# Swapping side chains on a minibinder for a YjeF domain protein

The target is a YjeF C-terminal domain-containing protein from Bacteroidota.

Target sequence: MIIDADALNILAMQHNWTTLVPSGALLTPHPGEFARLAGPFANGYEEWESQRQLSIRSQTYIALKRAFTSMTTPDGERYFNSTGNPGMATAGSGDVLTGILAACLSQGYAAKDALLLGVYLHGLAGDLALSAQGGQNIIAGSIIAYIQKAYATLLP

Starting binder sequence: MMEIYFILSPEKMKRLKEAIKRSGSDDSDDDKVKKVVLKFLKRIIEDYVDNGFDDLDPLEEAIERLEKKEADVEFKSDTILEFTIPKA

Co-folded model of the target and the binder:
């Protein structure tokens, strides 16, 4: 199960919402959505540690979408993704990510691997699209066009 | 103990491995990997500051520990670096 966008906002309105989310769910909040789920935060450390603790407490995978997406696991691991560029901040970019994650899960990847791979591929596809067009704003259709090429760079 | 995993692009990982190959020294290898992690940590802190957070002490401590050679950085895979700060 992948929970994103308006679903995260609706979930944040529920008392004890962590009991409503199945174990192993993928949560993909941007910072505003995350603040509604777990905030407010007085400082960066509170957000940083709240993300990890929430993954542990709710047994979920959380990808907090920033310039360097922070991913936390039910076991308390933390990953930072370095693929992607600012030009990807366009309408539909998050929907493309959700689609990539869903495709990984449908192909049989475990939740952790689906999250790590999907976020990585999304950013890499955006980086390849940026390089190809020589510009800055990368529409969702351009990200989609480069997903298969991005995946091919990981194969021997 | 703090463990952080950094997932690097294929291009960045390739550049790192080529820089290590050119140096030909084991001690030089550790320094090059540590420089990559240091740069990444600083960029993460900059992103948090740009988004209105004044304080991200864990990463600032991680930078200090790395500069004092009190932290370990290792290749976890072809795309992942593992950063570890021992508790003691």
């Amino acid at each position: 199960m992948i929970i994103d966008a308006d679903a995260l906002n609706i979930l944040a309105m529920q008392h004890n919402w962590t009991t409503l989310v199945p174990s192993g769910a993928l949560l993909t909040p941007h910072p505003g959505e995350f603040a509604r789920l777990a905030g407010p935060f007085a400082n960066g450390y509170e957000e940083w540690e709240s993300q990890r603790q929430l993954s542990i407490r709710s047994q979920t995978y959380i990808a907090l979408k920033r310039a360097f997406t922070s991913m936390t696991t039910p076991d308390g691991e933390r990953y930072f993704n370095s693929t992607g560029n600012p030009g990807m901040a366009t309408a539909g970019s998050g929907d493309v990510l959700t689609g990539i994650l869903a495709a990984c899960l449908s192909q049989g990847y475990a939740a952790k691997d689906a999250l790590l791979l999907g976020v990585y591929l999304h950013g890499l596809a955006g980086d390849l699209a940026l390089s190809a067009q020589g510009g800055q704003n990368i529409i969702a259709g351009s990200i989609i066009a480069y997903i298969q090429k991005a995946y091919a760079t990981l194969l021997p | 103990m703090m463990e952080i995993y950094f997932i690097l692009s294929p291009e960045k990982m390739k550049r790192l491995k080529e820089a290590i190959k050119r140096s030909g020294s084991d001690d030089s290898d550790d320094d090059k990997v540590k420089k990559v992690v240091l740069k990444f940590l600083k960029r993460i802190i900059e992103d948090y500051v740009d988004n209105g957070f004044d304080d991200l002490d864990p990463l600032e401590e991680a930078i200090e520990r790395l500069e004092k050679k009190e932290a370990d950085v290792e290749f976890k895979s072809d795309t992942i670096l593992e950063f570890t700060i021992p508790k003691a």

All structures and binding outcomes here come from computation, not from measurement.

## Design 1

Y5T/I7W/P10W/K12T is predicted to reduce affinity. In the starting binder, Tyr5 and Ile7 sit on a strand that pairs with the target's backbone, their side chains against target Tyr79, while Pro10 rests on target Tyr120. The variant cannot be placed reliably, so its contacts offer no explanation.

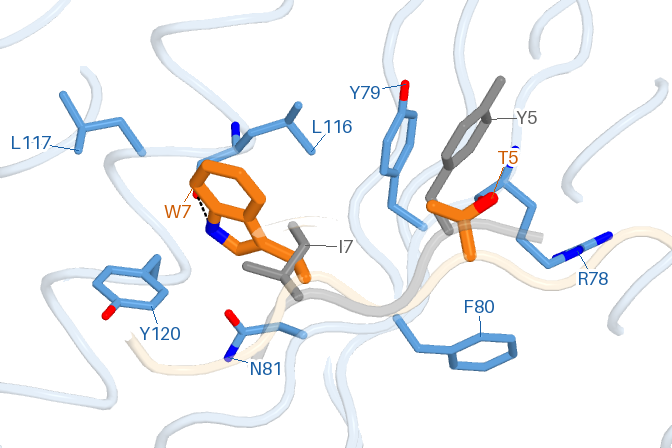
I7W and Y5T near target Tyr79, Phe80 and Tyr120, with old side chains in gray, new ones in orange and target residues in blue. Each close-up shows one of several predicted models, with close polar atoms joined by dashes; the discussion ignores those that don't recur across predictions.

## Design 2

With S9D/D55E/L59R/T79N, the computed strength of binding holds steady. The binder repositions, and position 59 in its third helix trades target Trp48 for Phe68 and Phe80. Asp9 meets target Tyr120, but backbone hydrogen bonds from positions 8, 9 and 55 disappear. Gains and losses may cancel, and the starting binder remains the working design.

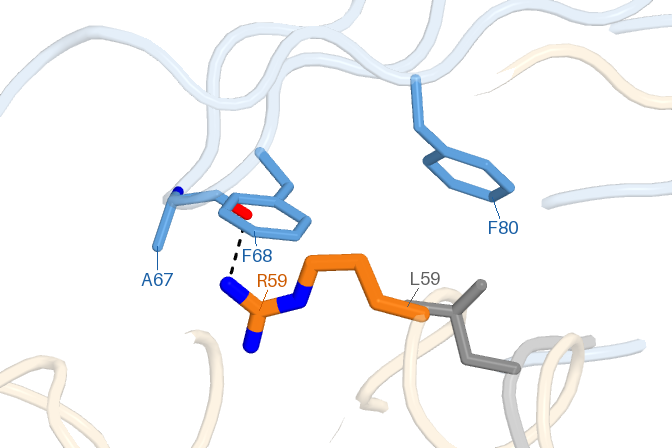
L59R beside target Ala67, Phe68 and Phe80, with the old binder overlaid on the new pose.

## Design 3

Y5W/I44L/D47F/N51K is predicted to perform on par with the working design and is not kept. Trp5 preserves the strand pairing and the contacts with target Glu77 and Tyr79, suggesting that another large aromatic fits here. As the binder shifts, Leu44 keeps target Phe68 but loses Phe80, and Phe47 gives up a salt bridge to target Arg66.

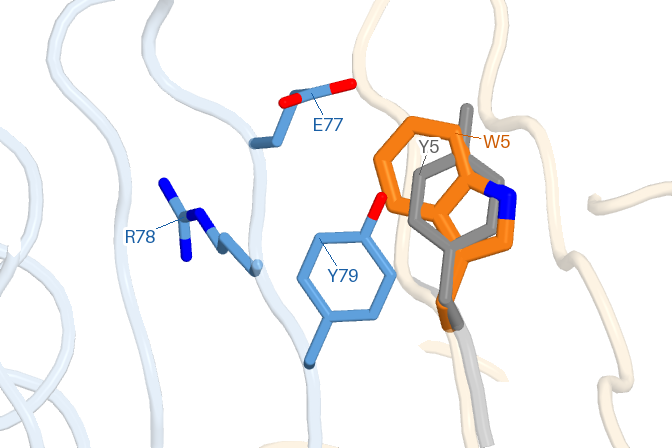
Y5W beside target Glu77, Arg78 and Tyr79.

## Design 4

D57E/A62I is modelled as affinity-enhancing and becomes the working design. Neither position, both in the third helix, had a lasting hold on the target. Now Ile62 reaches target Trp48 and Phe80, while Glu57 grazes target Gly44. Covering aromatic rings with a larger hydrophobic side chain is a plausible gain, though both swaps arrive together and the binder also settles differently, bringing its Tyr48 against target Phe68.

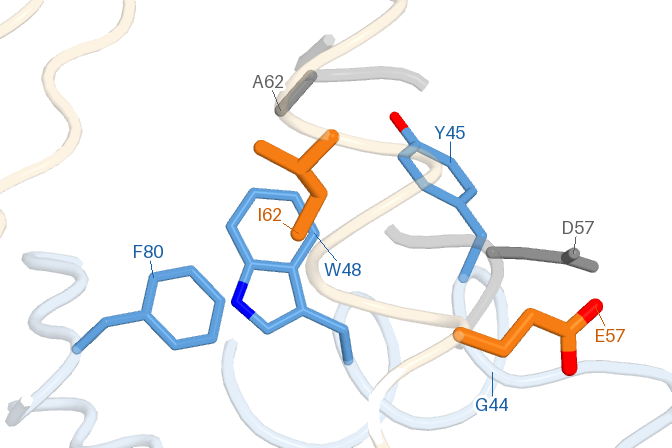
A62I and D57E near target Gly44, Trp48 and Phe80, with the old binder overlaid on the new pose.

## Design 5

For I7L/L8V/K12Q/E61M, the predicted strength of binding grows, and all four swaps carry forward. Leu7 retains the backbone bonds to target Phe80 and Ser82, and lies against target Leu116 and Tyr120. Val8 keeps the backbone bond to that tyrosine, while Gln12 drops a bond to target Ser82.

Met61 replaces a hydrogen bond to target Tyr45 with nonpolar contact on Tyr45 and Trp48. A flexible, oily side chain may suit those rings better than a carboxylate, although Ile62 loses its own contact with target Trp48.

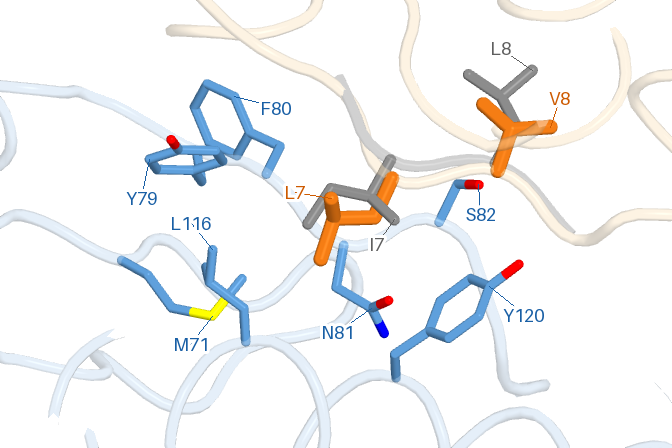
I7L and L8V near target Ser82, Leu116 and Tyr120.

## Design 6

M2Y/Y5V/I44Y/E57K is expected to perform far worse than the working design. Tyr2 leaves target Trp48, and Lys57 loses a hydrogen bond to target Gly44, although Tyr44 adds bonds to target Ser82 and Gly84. Val5 still pairs with the target strand but has less surface to offer target Tyr79, one possible cost among several.

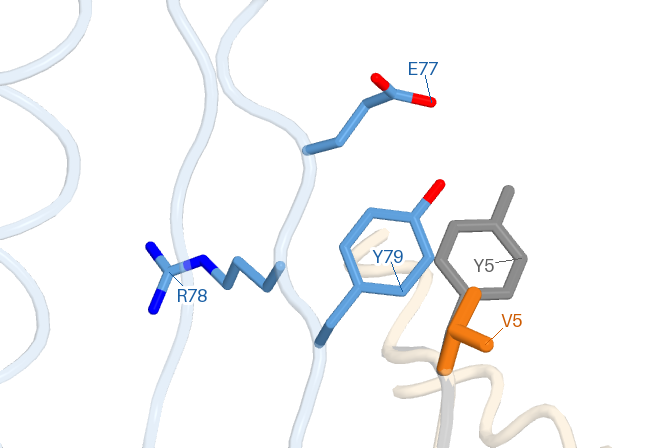
Y5V beside target Glu77, Arg78 and Tyr79.

## Design 7

The prediction for E3K/F6Y/I44M/I45M is reduced affinity. Tyr6 touches target Phe80 and Ser82 just as phenylalanine did, and position 3 remains peripheral. In the second helix, Met44 extends to target Ser82, but Met45 lets go of target Phe68 and binder Tyr48 loses a bond to target Ala67. A looser hold on this loop may be responsible.

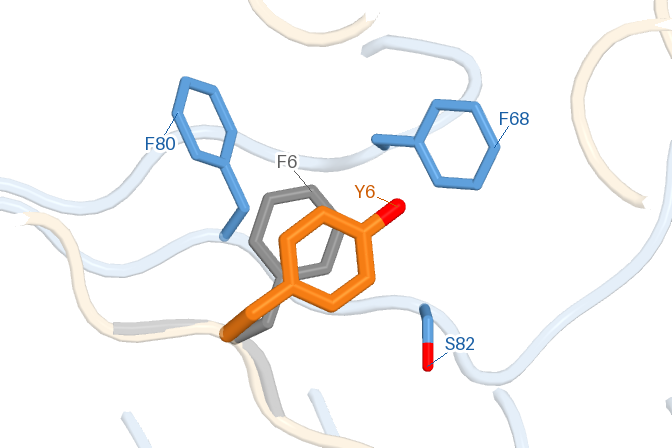
F6Y beside target Phe68, Phe80 and Ser82.

## Design 8

With Y5I/L7F, the computed strength of binding shrinks sharply. The backbone pairing survives, and Phe7 even adds contact with target Met71 and Tyr79, though binder Pro10 loses target Leu154. The contacts hardly account for so large a drop. Losing the ring at 5 or crowding position 7 could each contribute.

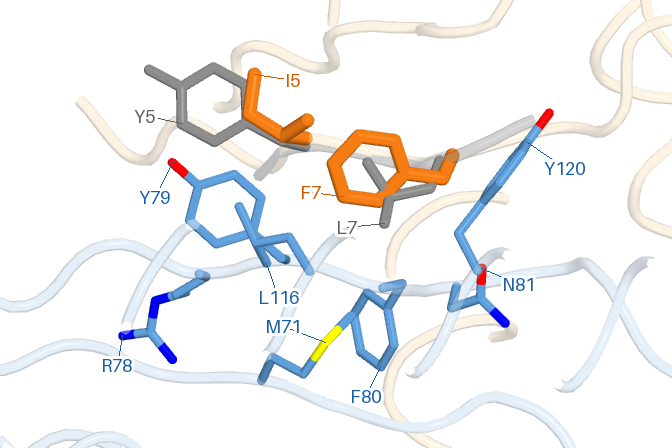
L7F and Y5I near target Met71, Tyr79, Leu116 and Tyr120.

## Design 9

E3K/L7A/S9P/P58R is predicted to fall far behind the working design. Ala7 is too short to reach target Leu116, while Pro9 meets target Thr83. Arg58 forms a salt bridge with target Glu47 and several hydrogen bonds, but it abandons target Trp48 and brings a positive charge close to target Arg66. The new polar contacts may not repay that repulsion and the lost hydrophobic cover.

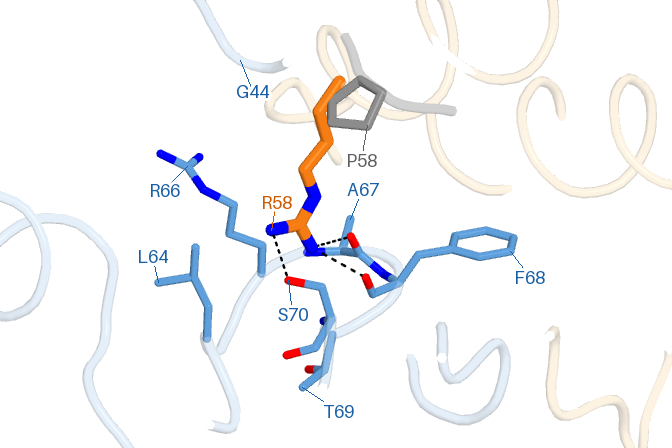
P58R among target Arg66, Ala67, Phe68 and Ser70.

## Design 10

Y5D/L7H is modelled as strongly affinity-reducing. Asp5 still touches target Tyr79 but loses the backbone bond to target Arg78, shortening the strand pairing. His7 keeps leucine's neighbours, target Leu116 and Tyr120. Both swaps put more polar groups against a largely hydrophobic surface, where shedding their bound water is probably costly.

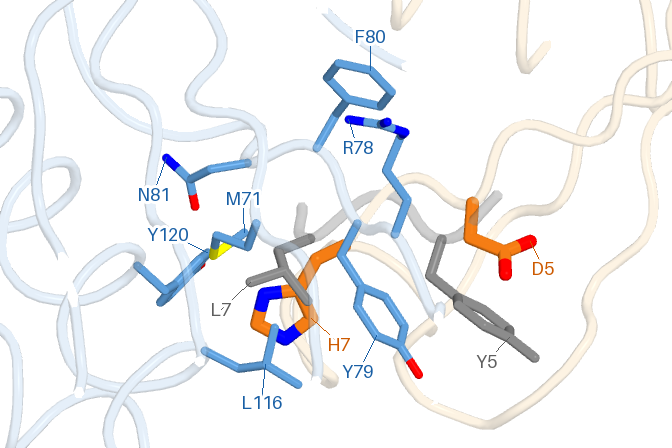
L7H and Y5D near target Arg78, Tyr79, Leu116 and Tyr120.

## Design 11

For M2Q/Y5R/L7I/I45A, the expected strength of binding drops steeply. Arg5 gains a salt bridge to target Glu77, and Ile7 keeps the strand paired. However, Gln2 and Ile4 both lose target Trp48, and Ala45 no longer reaches target Phe68. The salt bridge seems a poor exchange for the tyrosine ring and these hydrophobic contacts.

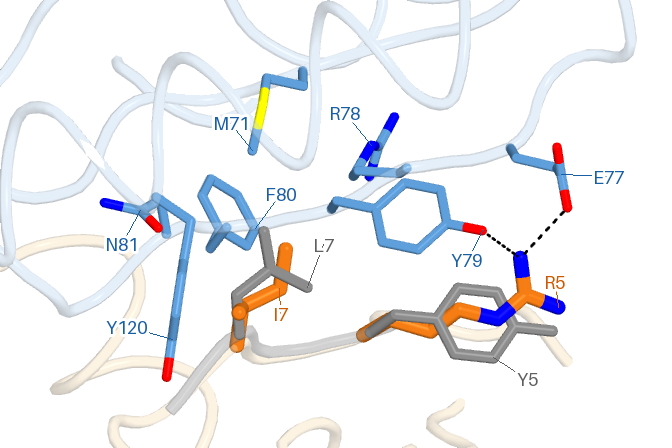
L7I and Y5R near target Glu77, Tyr79 and Tyr120.

## Design 12

E3D/I4L/F6V/P58K is predicted to perform worse than the working design. Leu4 keeps target Trp48 and Phe80, while the smaller Val6 loses target Ser82. Lys58 stays against those same two rings and pairs with target Glu47. Like the arginine before it, though, it sits near target Arg66, again suggesting that positive charge is awkward here.

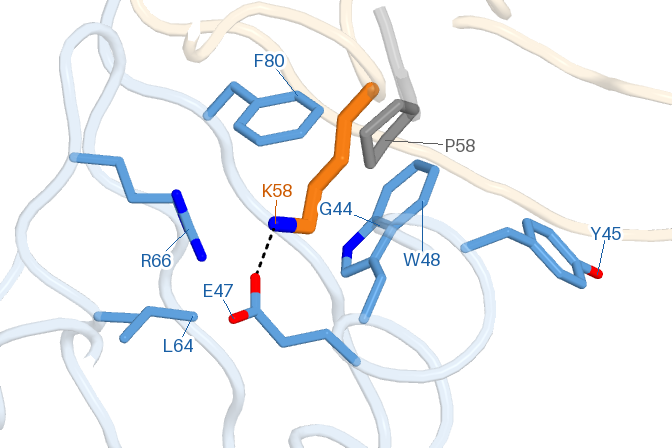
P58K among target Glu47, Trp48, Arg66 and Phe80.

## Design 13

I44R/Y48M/F53Q/P58V is predicted to enhance affinity and becomes the working design. Arg44 keeps contact with target Phe68 while hydrogen-bonding to target Ser82 and Gly84. Arginine suits such a spot, with a nonpolar stem for the ring and a polar tip for the loop. Tyr44 made similar bonds in a losing design, however, so these alone do not guarantee a gain.

Met48 lies along target Ala67, Phe68, Gly84 and Asn85 without tyrosine's hydrogen bonds, and Gln53 comes away from the target. Val58 covers target Trp48 and Phe80 with no charge, while binder Asp54 picks up a salt bridge to target Arg66. No single swap can take the credit.

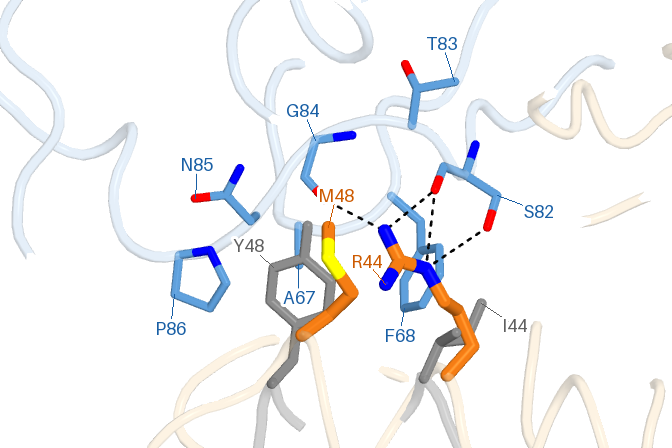
Y48M and I44R near target Phe68, Ser82, Gly84 and Asn85.

## Design 14

With V8L/Q12S/D55E/T79K, the modelled strength of binding shrinks. Glu55 gains a salt bridge to target Arg66 but loses its bond to target Gly44, and Lys79 adds contact with target Leu154. Ser12 cannot hold target Ser82 as glutamine did, and binder Arg44 loses part of its bonding to the same loop. Those losses may outweigh the gains.

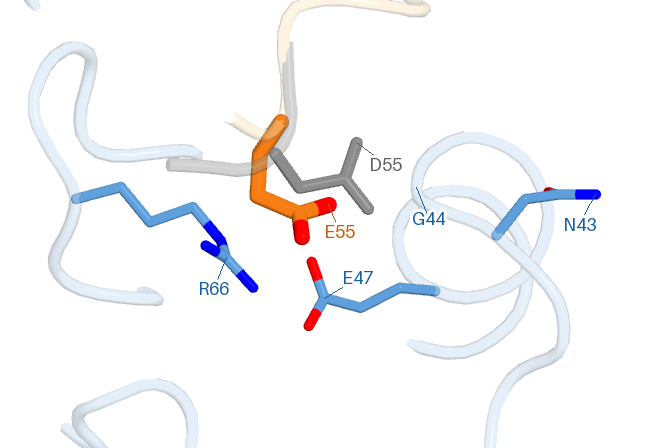
D55E near target Gly44, Glu47 and Arg66.

## Design 15

L7I/S9T/L59V/M61V is expected to underperform the working design. On the binder, Ile7 adds contact with target Tyr79, and Thr9 with target Tyr120. In the third helix, though, Val59 loses target Phe80 and Val61 loses target Trp48. Valine may simply be too short at these sites, and it is also less comfortable in a helix.

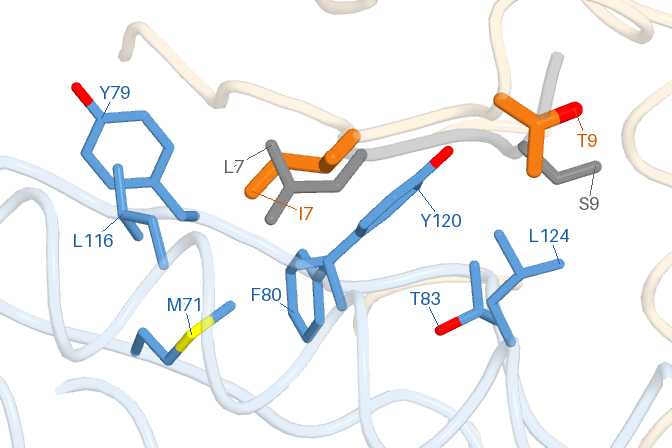
L7I and S9T near target Tyr79, Thr83 and Tyr120.

## Design 16

L7V/S9D/P10E/D55N comes out affinity-neutral in the prediction and is not kept. Val7 maintains the strand pairing and touches target Tyr120, but not Leu116. The backbone bond to that tyrosine passes from Val8 to Glu10. Asn55 removes a negative charge near target Glu47, which may offset the lost contacts.

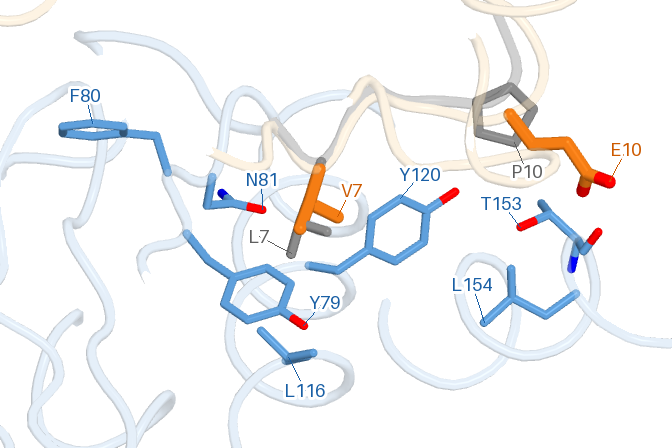
L7V and P10E near target Leu116, Tyr120 and Leu154.

## Design 17

For D27V/K34R/M48F/L59I, the predicted strength of binding persists, and the working design stays. Positions 27 and 34 make no lasting contact with the target. Phe48 keeps target Ala67 and Asn85 while trading Phe68 and Gly84 for Pro86. Ile59 holds both target Phe68 and Phe80, so similarly sized hydrophobic residues appear interchangeable there.

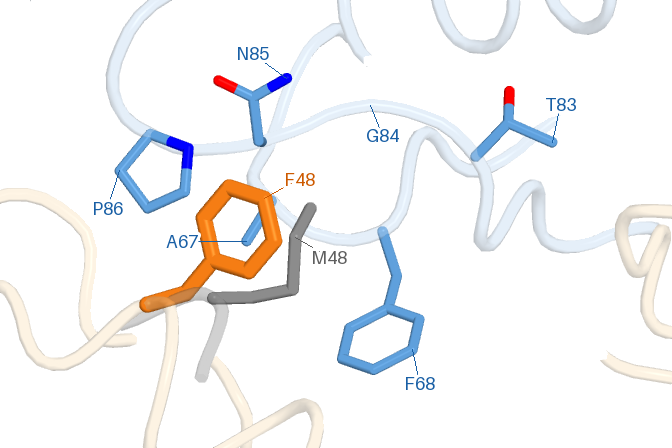
M48F near target Ala67, Phe68, Asn85 and Pro86.

## Design 18

L7V/Q12R/D54F/L59R is predicted to perform far worse than the working design. The binder moves, and Phe54 gives up the salt bridge to target Arg66 for contact around target Trp48. Arg59 leaves target Phe68 and Phe80, while Arg12 and Arg44 lose bonds to target Ser82. L7V and L59R each appeared in a neutral design, which casts suspicion on the other swaps or on the combination.

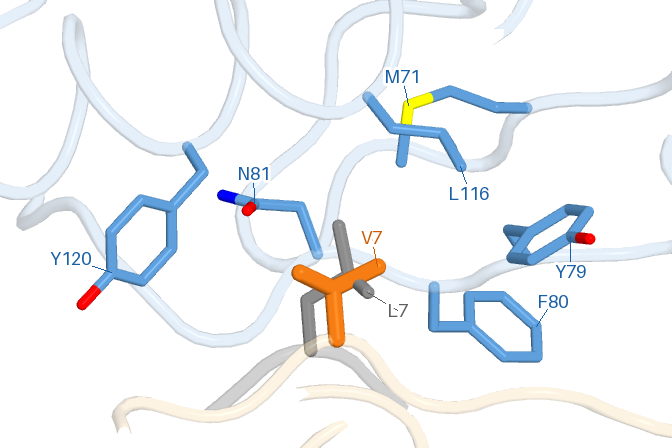
L7V near target Tyr79, Leu116 and Tyr120.

## What the target wants

The best binder overall is design 13, which combines D57E/A62I, I7L/L8V/K12Q/E61M and I44R/Y48M/F53Q/P58V. It is predicted to bind far better than the starting binder, with a confidently modelled interface.

Final binder sequence: MMEIYFLVSPEQMKRLKEAIKRSGSDDSDDDKVKKVVLKFLKRRIEDMVDNGQDDLEVLEMIIERLEKKEADVEFKSDTILEFTIPKA

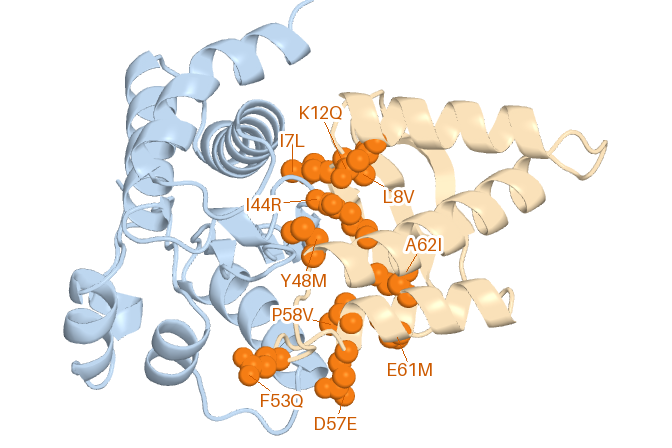
The final complex, with the target in pale blue, the binder in pale orange and side chains that differ from the start as orange spheres.

Because the swaps came in groups, each preference is an inference. The predictions favor a binder strand whose positions 5 and 7 pair with target Arg78, Phe80 and Ser82. Position 5 does best with a large aromatic against target Tyr79, and every design without one lost ground. Position 7 suits a medium aliphatic residue such as leucine beside target Leu116 and Tyr120.

They also favor hydrophobic cover for target Trp48, Phe68 and Phe80, supplied by binder Met2, Ile4, Phe6, Ile45, Met48, Val58, Leu59 and Met61. Polar side chains fit around that patch: binder Arg44 and Gln12 at the target's Ser82 loop, Asp54 at target Arg66, and Glu57 at target Gly44.

The predictions argue against rings or alanine at binder position 7, positive charge at 58, and shortening the side chains that reach the target's aromatic rings. A new salt bridge does not appear to compensate for losing that cover.